# Reshaping a nanobody against a FeoA-like protein

The nanobody covers a largely hydrophobic helical patch and a neighbouring strand edge on its target, the ferrous iron transporter FeoA-like domain-containing protein of *Corynebacterium flavescens*.

Target sequence: MSFLRRAASGDTPAQPLLSLFSIPVGHSCVLQHVGEEFLSRPMRQRMAELGLRAGTHIAICQKTAGGGRVLRIGNTRYAVDKDTSKQLMVAAGEN

Starting nanobody: QVQLVESGGGLVQAGGSLTLSCVASGRTGSNNLNGWFRQAPGKEREFVAAIDLRDGITNYADSVKGRFTISRDDAKNTVYLQMNSLKPEETAVYYCAALHLSDDESIPRLNTYWGQGTQVTVSS

This is the structural model for those sequences.
């Protein structure tokens, strides 16, 4: 049995965990996890199939009238409502 | 755009059975993942069961596996939770939830919805 001991990188530690809801339009973030309280493993898997998985780079394109957001992931855009945007936990991205 | 209404809660003796219903209205489509969650007083809300309406695949929390069954009636836009062999510690408010992907627009929309909850009380 081996022990994996390593500094994953020599780089700066991960940014503080934020809600995607708090990320300004025109900024990017990196998805860390879906909120534990709301989403179970099956819902997390469903969101991953839509491109919302840990490590995914997300750009915030605009806000919607109901408090949601339009997101861009790669070449794909889709909208999330306010409640969903609050459940997406992210690290602030480097642009 | 989607409203969820739970029903079927009530008082039951330990070892008994209840069936909960969750009726969806609005733009419901086949792209929903429906689930049941519960919250006992002083505890965090926990996952109970889910069904993916695309393909009918189900998932259960370990604590209810074998005793609870989630099912659906697409004609009625209803998801059911059959709860058998109920235990007193399963006393909680049970919430229906849905993750809905709208596919009738140029930009897909992903929304979450919660019902108001229905009380289940299991007496010893």
């Amino acid at each position: 049995m081996s022990f994996l001991r390593r500094a994953a990188s020599g780089d700066t530690p991960a940014q503080p965990l934020l809600s995607l809801f708090s990320i300004p339009v025109g900024h990017s973030c990196v998805l860390q996890h879906v909120g534990e309280e709301f989403l179970s493993r099956p819902m997390r898997q469903r969101m991953a199939e839509l491109g919302l998985r840990a490590g995914t780079h997300i750009a915030i394109c605009q806000k919607t009238a109901g408090g949601g957001r339009v997101l861009r992931i790669g070449n794909t855009r889709y909208a999330v409502d306010k409640d969903t945007s609050k459940q997406l936990m992210v690290a602030a991205g480097e642009n | 755009q989607v409203q969820l209404v739970e029903s079927g809660g009530g008082l039951v003796q330990a070892g008994g059975s209840l069936t909960l219903s969750c009726v969806a209205s609005g733009r419901t489509g086949s792209n929903n993942l429906n689930g049941w969650f519960r919250q006992a007083p002083g505890k965090e809300r926990e996952f109970v069961a889910a069904i993916d309406l695309r393909d009918g695949i189900t998932n259960y929390a370990d604590s209810v596996k074998g005793r609870f069954t989630i099912s659906r009636d697409d004609a009625k836009n209803t998801v059911y939770l059959q709860m058998n062999s109920l235990k007193p510690e399963e006393t909680a408010v049970y919430y229906c939830a849905a993750l809905h992907l709208s596919d009738d627009e140029s930009i897909p929309r992903l929304n979450t919805y919660w019902g108001q909850g229905t009380q289940v009380t299991v007496s010893s």

Numbering is sequential along each chain and follows no antibody scheme. At the start, the binder's CDR3 pairs its backbone with target A79 and D81, while its framework covers target F38.

Each step makes replacements in the template, the best design so far. All structures and effects on binding are a model's informed guesses, and none has been measured.

## Step 1: P108I/R109Y/N111S

Is P108I/R109Y/N111S predicted to harm or help the complex? To harm it, so the start remains the template.

Unlike proline, I108 has a backbone NH, and it gains a hydrogen bond with target R77. Y109 keeps the contact with target A79, but the shorter S111 only grazes target D81, where asparagine rested. That loss may outweigh the gain, though no replacement is tested alone.

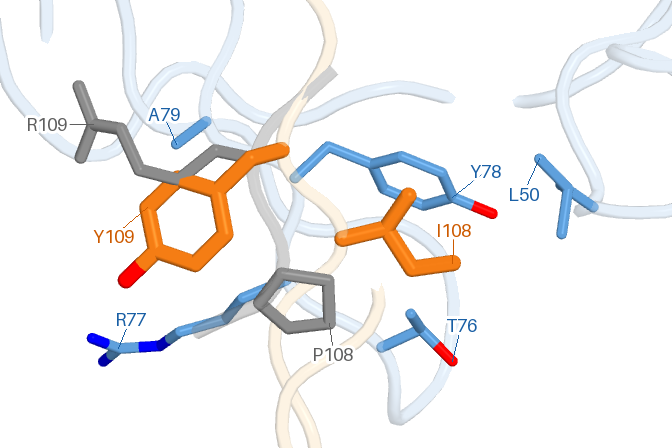
P108I/R109Y near target R77, Y78 and A79, with old side chains gray, new ones orange and target residues blue. These views use one predicted model apiece and draw its polar contacts as dashes; only those that persist from model to model count as bonds in the text.

## Step 2: G35L/L101N/L110W

Is G35L/L101N/L110W expected to bind less or more avidly than the template? Far less avidly.

The template's L101 and L110 both touch target L50, and L110 also meets target M47 and T84. The variant cannot be placed reliably. Polar asparagine may suit this greasy patch poorly, and tryptophan may overfill it. G35L adds bulk where there was no steady contact.

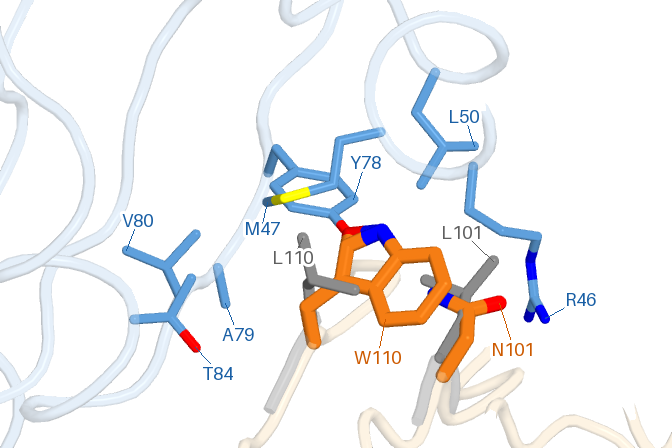
L110W/L101N near target M47, L50 and T84.

## Step 3: R54G/L101T/N111K

What word describes the predicted effect of R54G/L101T/N111K on binding? Decline, and a steep one.

No dependable complex emerges. Glycine removes the side chain that formed a salt bridge with target E49, and threonine offers target L50 less hydrophobic surface. Lysine could in principle pair with target D81, but does not rescue the combination.

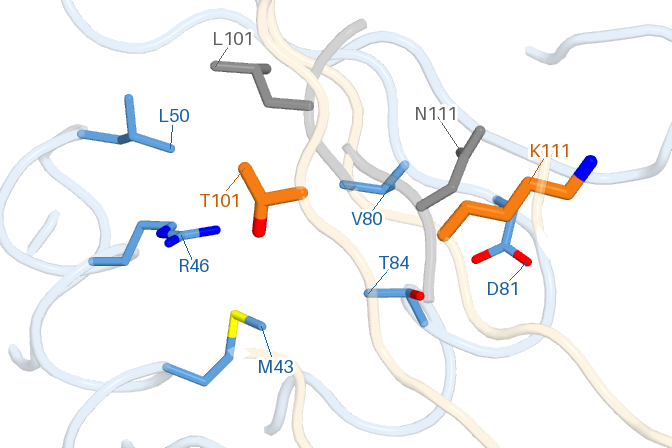
N111K/L101T near target L50 and D81.

## Step 4: L101I/P108I/L110I

Is L101I/P108I/L110I harmful or helpful to the modelled complex? Very helpful, and this variant becomes the template.

I101 keeps target L50 and adds R46. I108 gains a backbone hydrogen bond with target R77, while I110 keeps leucine's partners and adds target V80. Isoleucine favors extended backbones, so these replacements may together improve both strand pairing and packing. Binder N31 also gains a hydrogen bond to target R46.

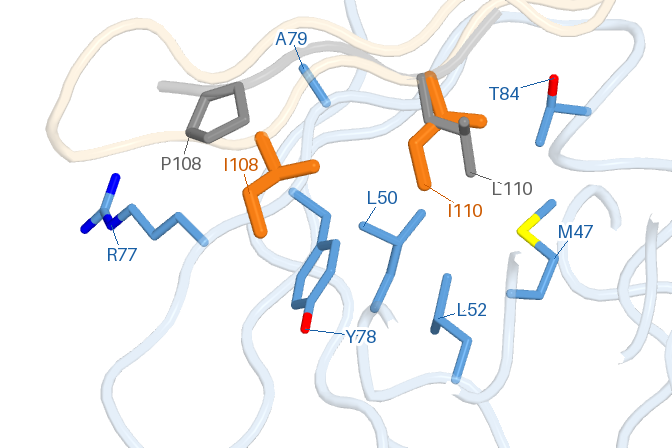
L110I/P108I near target M47, L50, R77 and A79.

## Step 5: I101S/I110Y

Should we expect I101S/I110Y to bind less or more avidly than the template? Much less avidly.

Both isoleucines lay against target L50, and the model finds no convincing fit for the variant. As in step 2, a polar residue at binder position 101 accompanies an aromatic at 110, suggesting lost hydrophobic cover, crowding, or both.

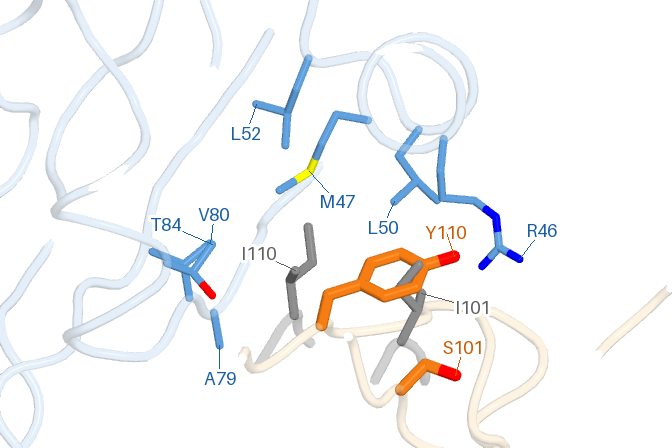
I110Y/I101S laid onto the earlier design's pose, near target M47, L50 and V80.

## Step 6: N34M/R54G/R109Y

What does N34M/R54G/R109Y mean for computed binding? Decline, by a wide margin.

G54 gives up arginine's contact with target R46, along with a like-charge encounter. Y109 meets target A79 more fully than before, and binder position 34 stays off the interface. Lost packing or altered loop shape could be responsible, but the contacts do not settle it.

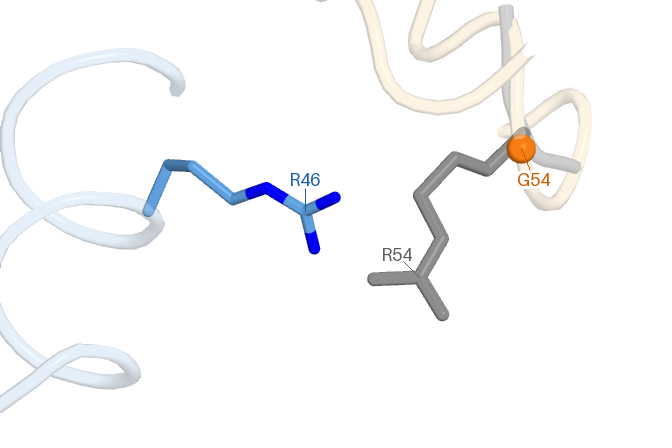
R54G beside target R46.

## Step 7: D52Y/L99F/I110M

Does the model find D52Y/L99F/I110M harmful or helpful? Helpful, making this the new template.

The binder shifts on the target. L99 touched target M43 and M47, and the larger F99 also reaches target F38, L39 and T84. Y52 trades aspartate's salt bridge with target R46 for contact with P42 and M43. Flexible M110 leaves target L50 and T84 for L52, keeping its backbone bonds. Broader hydrophobic coverage plausibly outweighs the lost charge pair.

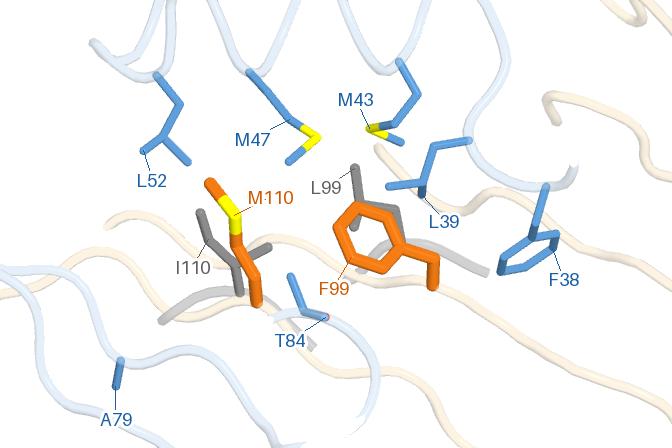
I110M/L99F near target F38, M43, M47 and L52.

## Step 8: F99L/I108P

Is F99L/I108P predicted to bind less or more avidly than the template? Far less avidly.

Both positions revert to their starting residues. Of phenylalanine's partners, L99 retains only target F38, while P108 loses target L50 and the backbone bond with R77. This supports a role for the ring and the longer strand pairing without separating them.

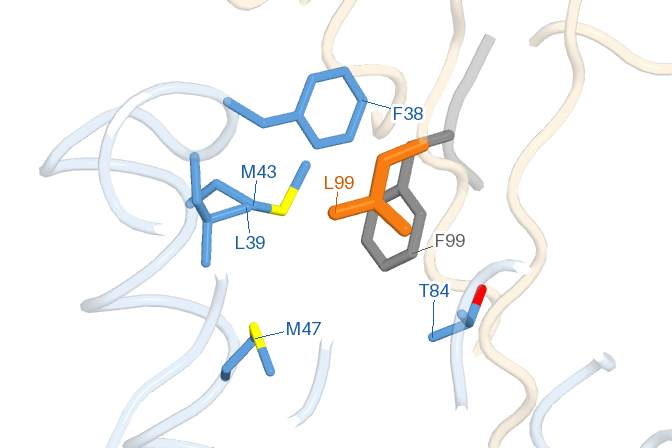
F99L near target F38, L39, M43 and M47.

## Step 9: L33I/M110I/N111R

Which word sums up the modelled binding change for L33I/M110I/N111R? Decline, a large one.

The binder moves, and I110 meets target V34, T84, Q87 and L88, without methionine's backbone pairing to target A79 and D81. I33 loses target F38 and L39. R111 gains a salt bridge with target D81, apparently too little compensation. Isoleucine at 110 featured in the gain at step 4, so its value may depend on its neighbours.

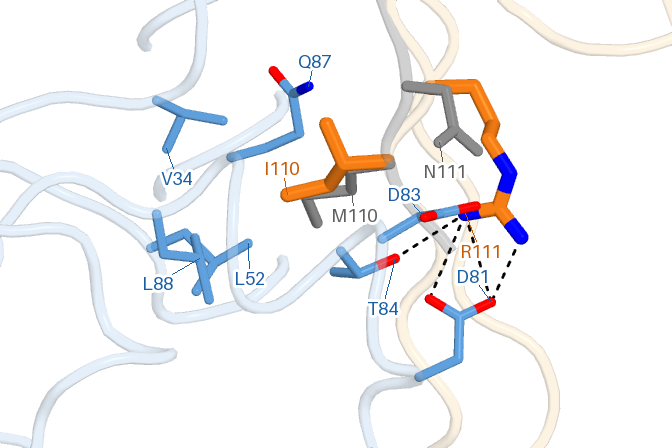
M110I/N111R near target V34, D81 and T84, with the old binder laid onto the new pose.

## Step 10: G35A/F99L/I107R

Is G35A/F99L/I107R expected to harm or help the complex? To harm it greatly.

The variant's placement is uncertain. It again lacks the broad F99 ring, and alanine adds a methyl group near target F38. Arginine replaces an isoleucine that lay along target R77, Y78 and A79, so charge repulsion may contribute too.

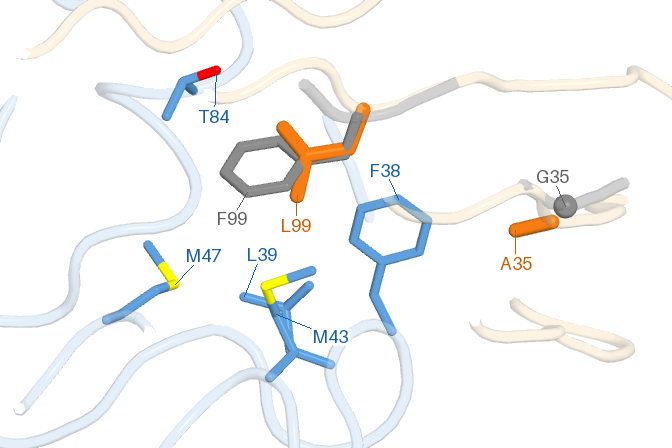
F99L/G35A near target F38, M43 and M47.

## Step 11: A97G/D103Y

Does A97G/D103Y bind less or more avidly than the template in the model? Much less avidly.

A97 rested against target F38, which glycine hardly reaches. Y103 only brushes target R46, where aspartate had no stable partner. Losing alanine's methyl group may loosen both the packing and the base of CDR3.

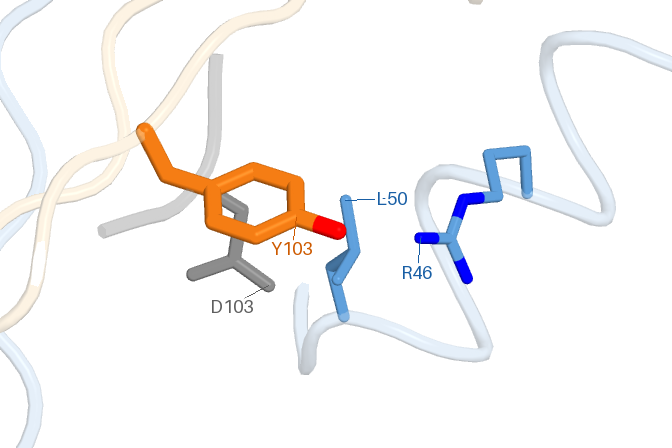
D103Y near target R46 and L50.

## Step 12: N32S/L33V/I108K

What verdict fits the predicted binding consequence of N32S/L33V/I108K? Decline, and it is severe.

No trustworthy arrangement is found. Valine may be too short to cover target F38, L39 and M43 as leucine did, and lysine puts a charge where isoleucine met target L50 and Y78. Binder N32 had only marginal contact to lose.

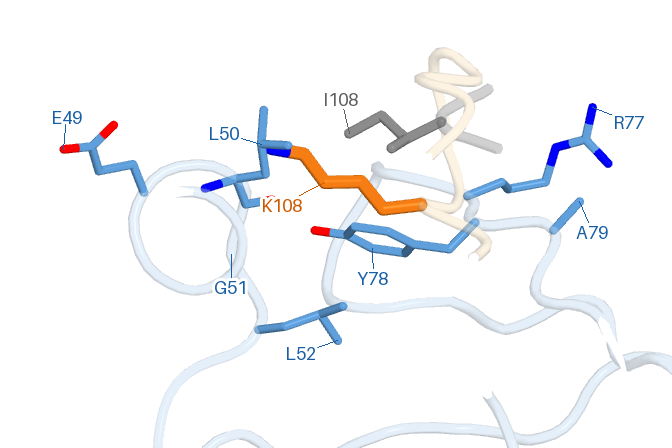
I108K laid onto the earlier design's pose, near target L50, R77 and Y78.

## Step 13: N31V/D55E

Is N31V/D55E harmful or helpful to the computed complex? Very harmful.

N31 skimmed target M43 and R46, and D55 skimmed target P42. Neither new residue holds a steady contact. Such faint losses do not explain so large a drop.

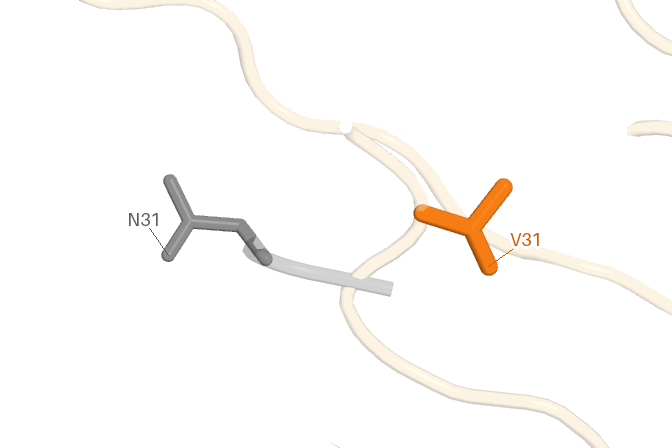
N31V with the old binder laid onto the new pose and no target residue close enough to draw.

## Step 14: I108L/T112L

Is I108L/T112L expected to hold the target less or more avidly than the template does? Far less avidly.

L108 keeps isoleucine's partners, and L112 adds target F38, D83 and T84 to its backbone bond with D81. The contacts therefore offer no explanation. Both replacements remove beta-branched residues, which might help shape CDR3.

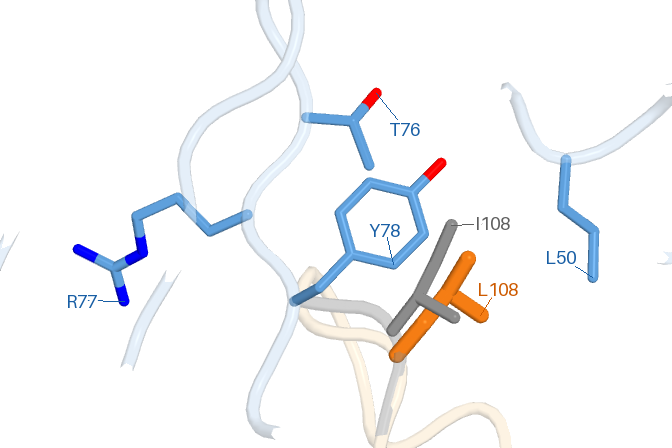
I108L near target L50, R77 and Y78.

## Step 15: N31W/T112E

What is predicted for binding with N31W/T112E? Decline, a sharp one.

The model cannot position this variant with confidence. T112 bonded to target D81 through its backbone, and glutamate here may be repelled by target D81 and D83. Tryptophan adds considerable bulk where N31 lightly touched the target helix.

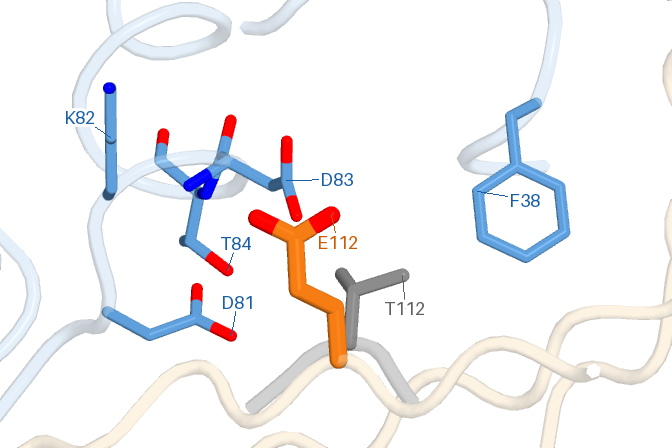
T112E laid onto the earlier design's pose, near target D81, D83 and T84.

## Step 16: N31D/D103I

Is N31D/D103I predicted to harm or help the complex? To help it, and both replacements are kept.

D31 turns a glancing contact into a salt bridge with target R46. I103 reaches target L50, whereas aspartate had no steady partner. Each suits its neighbour's chemistry, so either or both may supply the gain.

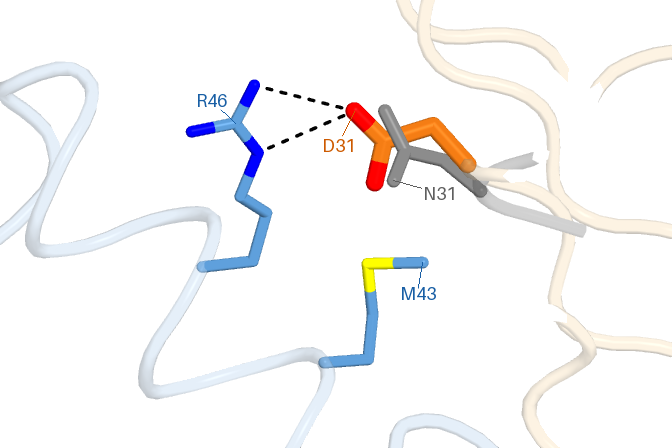
N31D near target M43 and R46.

## What the target wants from a binder

The best design combines steps 4, 7 and 16, carries N31D/D52Y/L99F/L101I/D103I/P108I/L110M, and is predicted to bind far better than the start.

Final nanobody: QVQLVESGGGLVQAGGSLTLSCVASGRTGSDNLNGWFRQAPGKEREFVAAIYLRDGITNYADSVKGRFTISRDDAKNTVYLQMNSLKPEETAVYYCAAFHISIDESIIRMNTYWGQGTQVTVSS

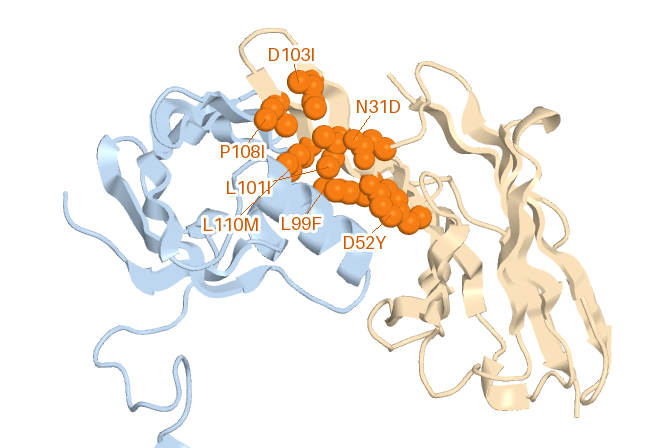
The whole final complex, with the target pale blue, the binder pale orange and side chains that differ from the start as orange spheres.

Because replacements come in groups, preferences at single positions are inferences. The predictions favor a CDR3 that pairs with target R77, A79 and D81 through binder positions 108 and 110, with isoleucine at 108 and a non-aromatic hydrophobic residue such as methionine at 110.

They also favor broad hydrophobic cover. Aromatic binder residues F99 and Y52 meet target M43, binder L33 and A97 meet target F38, and binder I101 and I103 meet target L50. An acidic residue at binder position 31 complements target R46.

The predictions disfavor variants with polar residues at binder position 101, large aromatics at 110, or smaller side chains at 33, 97 or 99. They also argue against positive charges at 107 or 108, near target R77, and a negative charge at 112, near target D81 and D83.